The target is the polyisoprenoid-binding protein YceI from Gammaproteobacteria.

Target sequence: MGYRWVVGAGGLYLALAFAAVQAAPGAWAIQHDESRLGFIATQEGEAFEGEFAEFDAEMRFSKDALDESRFDVTVDVTSIDAGNSQRNDLLPDEEWFFFERFPRATYVTSTIREGDDAPFEAVGTLTLRGVEREITLPFEWRTEGDRAFMQGRVTLNRRHFDIGQGEWADDDTVAYPVEVVVDLTLERRK

Starting minibinder sequence: VRLTAKERFHAENVVADKRALRANGGDVTTPQGRHDLAMLELYLRKLAGLSPEKQEILRRIYAAN

Predicted structure:
Amino acid sequence: MGYRWVVGAGGLYLALAFAAVQAAPGAWAIQHDESRLGFIATQEGEAFEGEFAEFDAEMRFSKDALDESRFDVTVDVTSIDAGNSQRNDLLPDEEWFFFERFPRATYVTSTIREGDDAPFEAVGTLTLRGVEREITLPFEWRTEGDRAFMQGRVTLNRRHFDIGQGEWADDDTVAYPVEVVVDLTLERRK
Amino acid sequence: VRLTAKERFHAENVVADKRALRANGGDVTTPQGRHDLAMLELYLRKLAGLSPEKQEILRRIYAAN
Repeated sequence: MGYRWVVGAGGLYLALAFAAVQAAPGAWAIQHDESRLGFIATQEGEAFEGEFAEFDAEMRFSKDALDESRFDVTVDVTSIDAGNSQRNDLLPDEEWFFFERFPRATYVTSTIREGDDAPFEAVGTLTLRGVEREITLPFEWRTEGDRAFMQGRVTLNRRHFDIGQGEWADDDTVAYPVEVVVDLTLERRK
Repeated sequence: VRLTAKERFHAENVVADKRALRANGGDVTTPQGRHDLAMLELYLRKLAGLSPEKQEILRRIYAAN
């Protein structure tokens, strides 16, 4: 006696249920008064902190839907504060960020996945001072009800983005490594 | 004759360190005072090898600040 296949209303319900269960990852709004986009750089062997005061992002993230998760970040580069007027007065210049031509930076993810050493990694294109580089951002994400907390760090080399040209191209005054520090508080979009 | 942007930056740091020392009464016995003096001396060394004409520009900057 061979097996009999039962194809009926149950198969149709299962197909409809699969079509109805496709969900996008949650959307999250940055709480700017509780968030910071910072960096750590070095002048004459001494670390200093800076930040970008104006940034925003489309933030879609779910631990259960990483393949549909994405970050799309825009930074107002002209909102940079490097901690003192001597540094800040240089940053608009062509040799540095060239505010007149490149007032904004963007980071757009192509992949968000489980990380090796961090819980997660974002892989994306950073466009900064007109230069595009693929940057992997290791990060943590904690969800507590309708709030989330995201922290990530990545070290960049300013030379890779033509930041500090000409007499600034060496590392004798400002070092090449710059650690970007991301610390976001987010709220679930309703 | 003009200072380069980097020479100007170093000179501005000399001015800032002098101001920080003056704000604390010139007290170099505190940790902050010792740090400010060390940084002042570092930036002065960065400028020490400049031409006599540029040294005169620096003297004018320091006298005005």

All structures and effects on binding described here are computational predictions, not laboratory measurements.

## Design 1: E12A

The substitution E12A, in helix 1 of the binder, is predicted to stabilize the complex relative to the starting design. The glutamate lies near another negative charge, target D89, whereas alanine rests against target Q86. Relief of charge repulsion is the likely benefit, and E12A is carried forward.

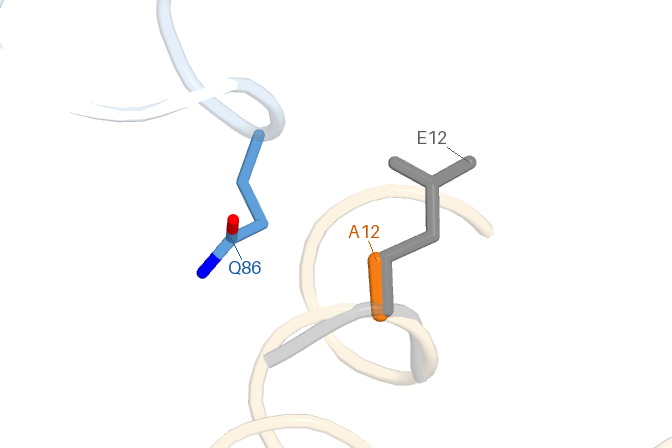
E12A beside target Q86, with the old side chain in gray, the new one in orange and target residues in blue. Dashes in these pictures mark polar contacts in a single prediction; the description keeps to bonds found in a majority of the models.

## Design 2: L42H

With L42H in helix 2, predicted binding is much weaker than for the best design so far. Leucine packs against target E44, and histidine keeps that contact while adding a hydrogen bond to it. The bond may not repay the cost of fitting a polar ring into this site. L42 is retained.

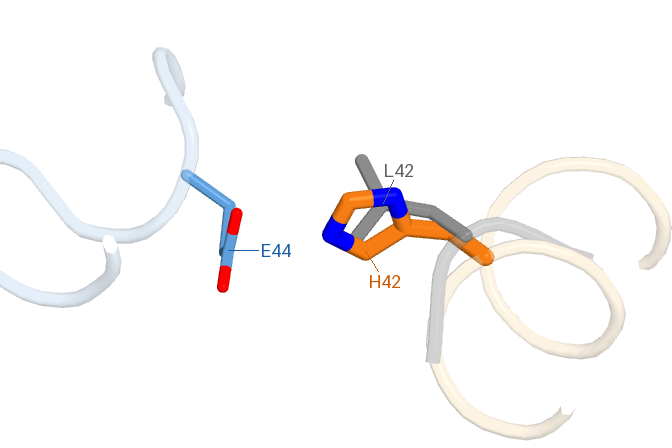
L42H and target E44.

## Design 3: Y43L

Y43L, also in helix 2, is predicted to diminish binding. The tyrosine hydrogen-bonds to target Q43 and lies against target E44, but leucine has no hydroxyl and only grazes E44. Elsewhere, binder N13 gains packing with target Q86, and binder K46 loses a salt bridge to target D172. The tyrosine's reach and hydroxyl probably both matter, and it stays.

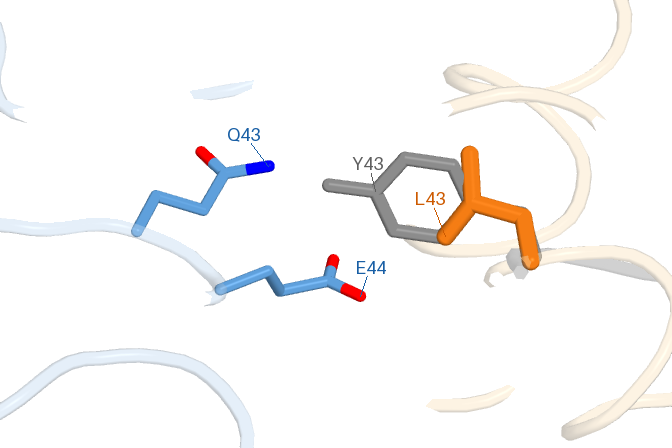
Y43L with target Q43 and E44.

## Design 4: A5H

The predicted effect of A5H, in helix 1, is negative. The backbone hydrogen bond from this position to target E167 persists, and histidine adds a hydrogen bond to target E95. These contacts do not explain the decline. Alanine is kept.

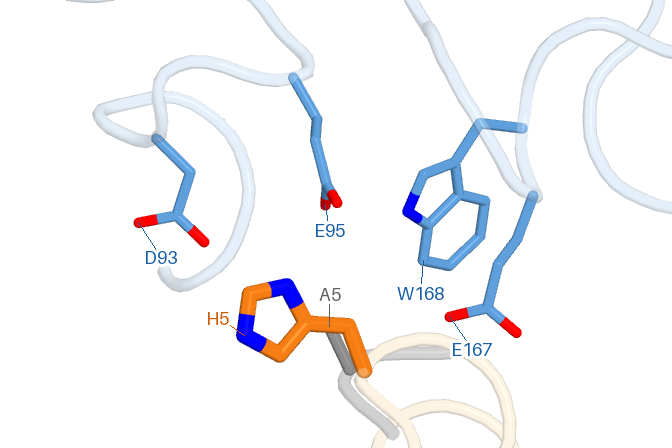
A5H with target D93, E95, E167 and W168.

## Design 5: K6V

K6V, in helix 1, scores far below the best design so far and is discarded. The lysine engages a target loop extensively, hydrogen-bonding with E167, packing against E167 and W168, and forming salt bridges with D170 and D172. Valine has neither the length nor the charge to do the same, which may be why no reliable binding arrangement is predicted.

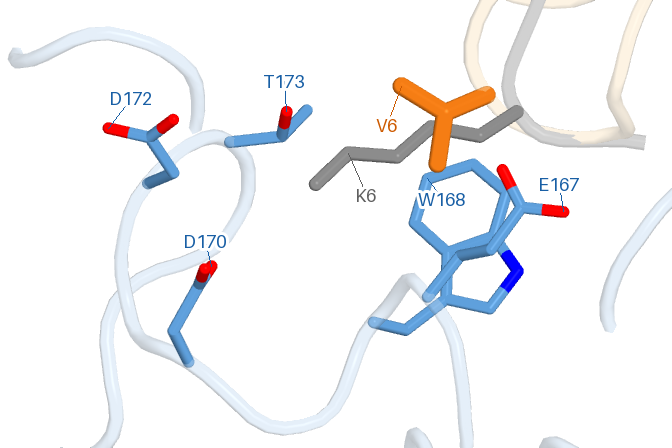
K6V with target E167, W168, D170, D172 and T173.

## Design 6: K6E

K6E is predicted to destabilize the complex severely. The binder cannot be placed with confidence, so the glutamate's contacts are unknown. In the earlier arrangement it would face target D170 and D172, presumably turning the lysine's salt bridges into repulsion. K6 remains.

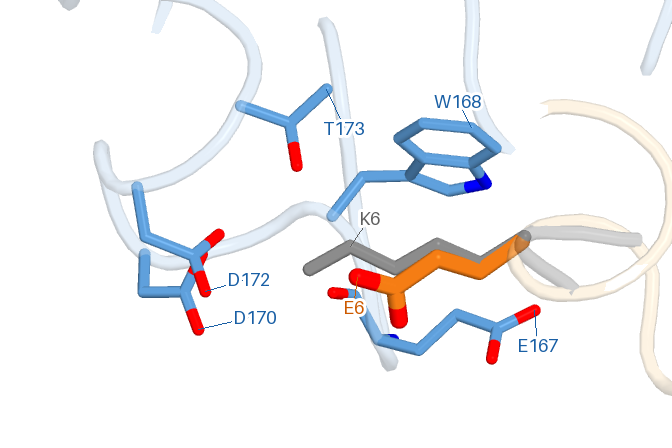
K6E laid onto the earlier design's pose, with target E167, W168, D170, D172 and T173.

## Design 7: N13S

Predicted binding is far weaker with N13S in helix 1. The asparagine only brushes target Q43 and Q86, yet the serine variant has no dependable position on the target. Such light contacts do not account for so large a loss, and they show that a seemingly peripheral residue is not always free to change. N13 is kept.

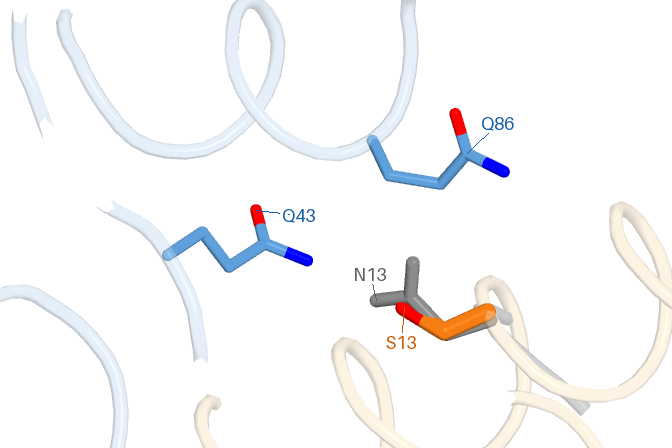
N13S near target Q43 and Q86.

## Design 8: A12I

A12I scores below the best design so far. Isoleucine packs against target Q86 as alanine does, and binder H10 gains a hydrogen bond to target T173, so no lost contact explains the result. One possibility is that a bulky, β-branched residue suits this helical position less well than alanine, which is retained.

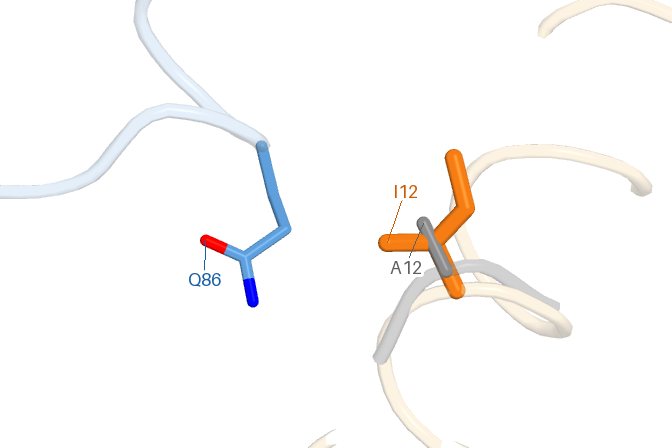
A12I beside target Q86.

## Design 9: Y43H

Y43H is predicted to destabilize the complex. Histidine makes only glancing contact with target Q43 and E44, in place of the tyrosine's hydrogen bond and packing. Binder N13 settles against target Q86, while binder K46 loses its salt bridge to target E44. Like leucine, histidine seems too short to stand in for tyrosine, and it is not adopted.

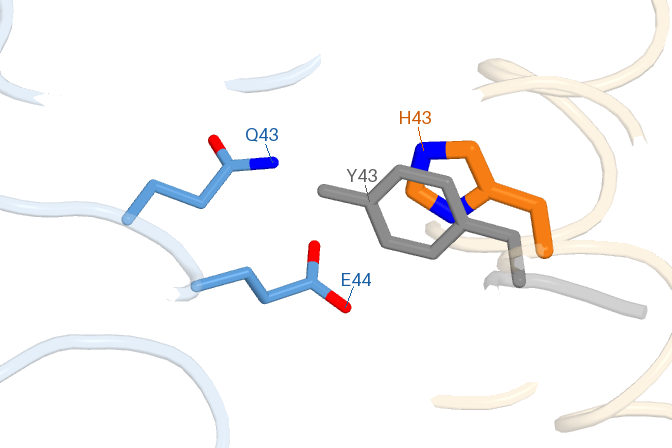
Y43H with target Q43 and E44.

## Design 10: K6L

For K6L, the predicted effect is strongly negative. Leucine preserves the packing against target E167 and W168 but none of the lysine's hydrogen bonds or salt bridges, and binder K46 also loses its pairing with target D172. Nonpolar contact alone appears insufficient at this acidic loop. The lysine stays.

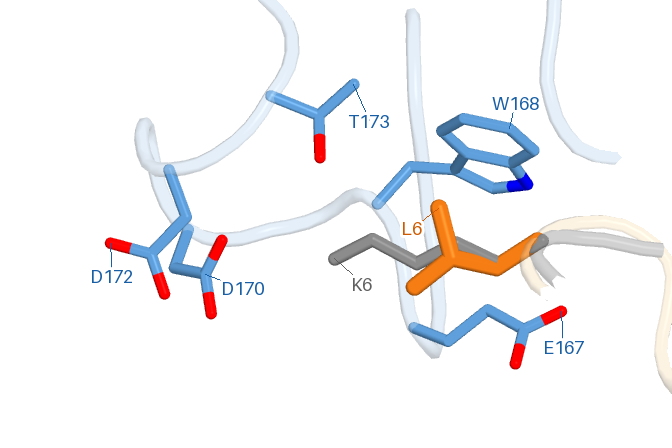
K6L with target E167, W168, D170, D172 and T173.

## Design 11: M39R

M39R, in helix 2, is predicted to boost binding greatly. In the best design so far, methionine hardly reaches target E44 and E46, whereas arginine forms a salt bridge with E46. A long, positive side chain suits this pair of glutamates, apparently enough to outweigh the lost salt bridge between binder K46 and target D172. M39R is carried forward with E12A.

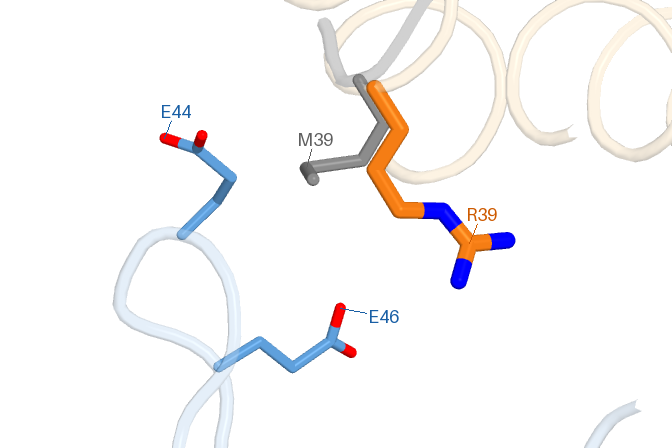
M39R with target E44 and E46.

## Design 12: F9S

F9S, in helix 1, scores far below the best design so far, now E12A/M39R. The phenylalanine nestles among target Q43, Q86, R87, L90, W168 and T173, linking strand, helix and loop segments. Small, polar serine probably leaves that space unfilled, and the prediction yields no trustworthy complex. F9 is retained.

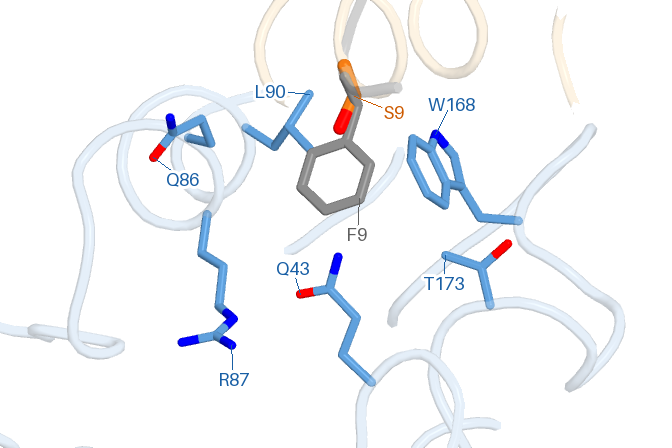
F9S among target Q43, Q86, R87, L90, W168 and T173.

## Design 13: D17Y

With D17Y in helix 1, predicted binding is stronger. The aspartate has no consistent contact with the target, and tyrosine only skims target E46. Around it, binder R39 gains packing against target E44 and E46, and binder H10 against target T173, while binder H35 stops packing against target E46. The benefit may be indirect, arising from better seating of the arginine or from removing a negative charge near an acidic surface. D17Y joins E12A and M39R.

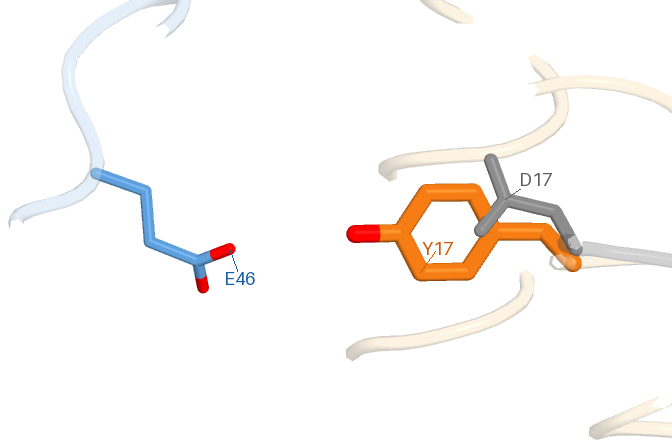
D17Y and target E46.

## Design 14: F9Y

F9Y is predicted to diminish binding sharply relative to E12A/D17Y/M39R. Tyrosine keeps most of the phenylalanine's packing and adds a hydrogen bond to target Q43, but no longer lies against target T173. Binder N13 loses its own hydrogen bond to target Q43, and binder A12 its packing with target Q86. The site seems unable to take an extra hydroxyl without disturbing neighboring contacts. The substitution is dropped.

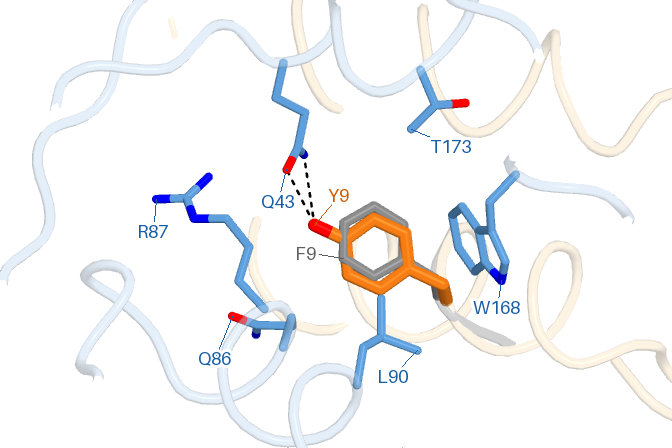
F9Y among target Q43, Q86, R87, L90, W168 and T173.

## Design 15: L42Y

The predicted effect of L42Y is strongly negative. Tyrosine keeps the leucine's packing against target E44 and hydrogen-bonds to it, as binder H10 and Y43 now also do, while binder A5 gains contact with target W168. However, binder H10 no longer packs against target T173, binder N13 loses its hydrogen bond to target Q43, and binder R39 loses its bond to the Q43 backbone. As with histidine, a polar ring may fit poorly here despite the added bonding. L42 stays.

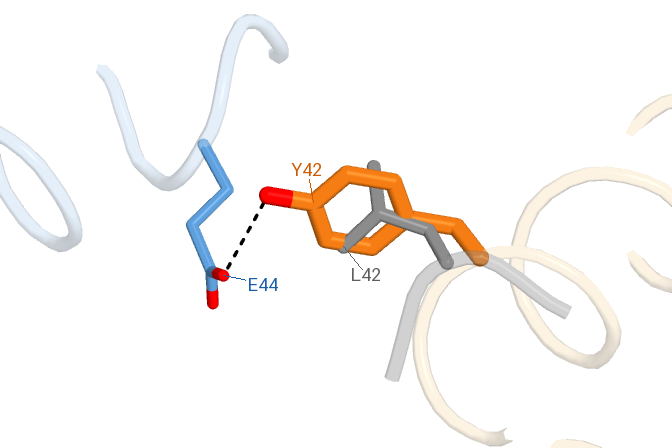
L42Y beside target E44.

## Design 16: F9I

F9I is predicted to destabilize the complex greatly, and no well-defined binding arrangement emerges. Isoleucine is hydrophobic, but its branched shape probably cannot reproduce the flat ring's contacts with target L90, W168 and their neighbors. Together with serine and tyrosine, it suggests that size, shape and nonpolar character all count here. Phenylalanine is kept.

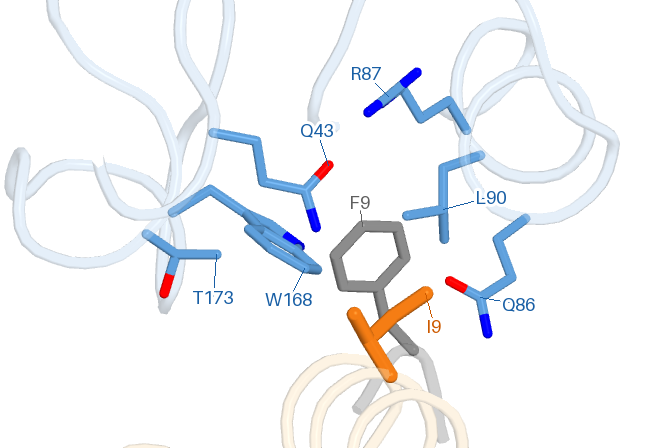
F9I among target Q43, Q86, R87, L90, W168 and T173.

## Design 17: K6E

K6E, this time on the E12A/D17Y/M39R background, scores far below the best design so far. Here the lysine hydrogen-bonds with target E167, packs against E167 and W168, and pairs with D170. With glutamate, the binder's placement is again uncertain, suggesting that gains elsewhere cannot offset a reversed charge at this loop. K6 is retained.

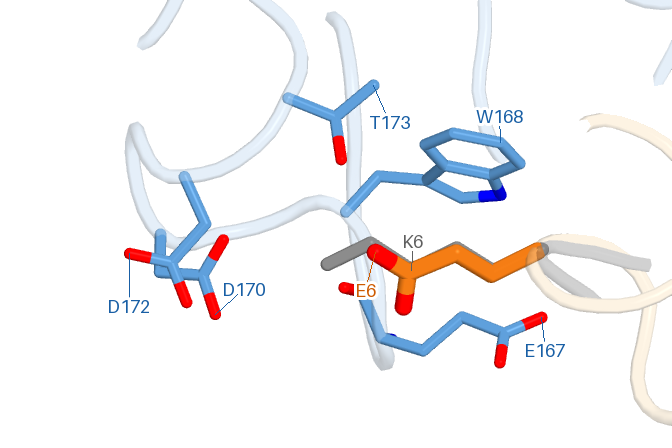
K6E superimposed on the earlier design's pose, with target E167, W168, D170, D172 and T173.

## Design 18: A5W

Predicted binding is weaker with A5W. Tryptophan maintains the backbone hydrogen bond to target E167 and adds packing against target L90 and W168, so the contacts leave the loss unexplained. Since histidine also scores below alanine, this position may prefer a small side chain. A5 remains.

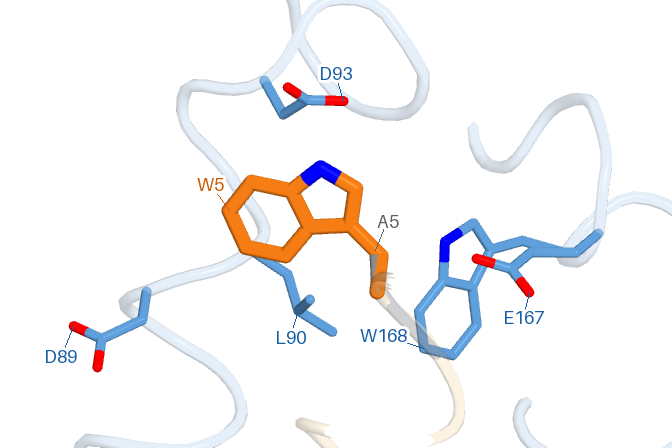
A5W with target D89, L90, D93, E167 and W168.

## Final design and target preferences

The best design overall is E12A/D17Y/M39R, which scores far above the starting design and has a confidently predicted interface.

Final sequence: VRLTAKERFHAANVVAYKRALRANGGDVTTPQGRHDLARLELYLRKLAGLSPEKQEILRRIYAAN

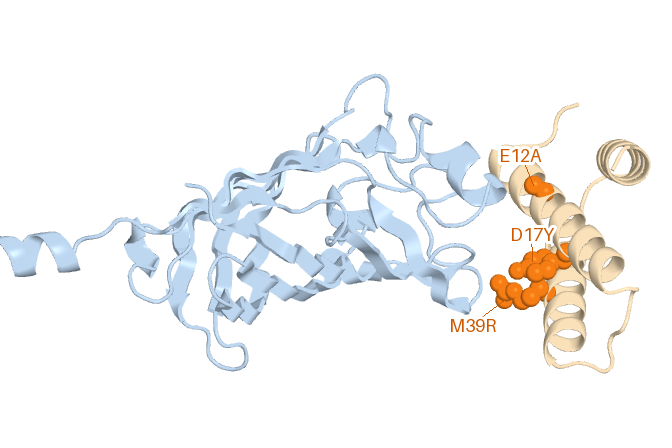
The whole final complex, with the target in pale blue, the binder in pale orange and side chains that differ from the start as orange spheres.

The predictions favor a binder that meets this target's acidic surface with positive charge and a closely fitted aromatic ring. On binder helix 1, position 6 calls for lysine, which combines packing against target E167 and W168 with a salt bridge to D170. Position 9 calls for phenylalanine, set among target Q43, Q86, R87, L90, W168 and T173. Around these anchors, the favored binder residues are small alanines at 5 and 12, tyrosine over aspartate at 17, and asparagine at 13, which hydrogen-bonds to target Q43 in the final complex.

Binder helix 2 addresses target Q43, E44 and E46. The predictions favor arginine at 39 to pair with E46, leucine at 42 to pack against E44, and tyrosine at 43 to reach Q43. Binder T4, H10, H35 and K46 also contact the target, but their alternatives are untested.

The changes to avoid are acidic residues near the target's carboxylates, loss of the charge at binder position 6, shorter side chains at 13 or 43, rings at 5 or 42, added bulk at 12, and even a conservative change at 9. An extra hydrogen bond or packing contact does not by itself mean stronger predicted binding.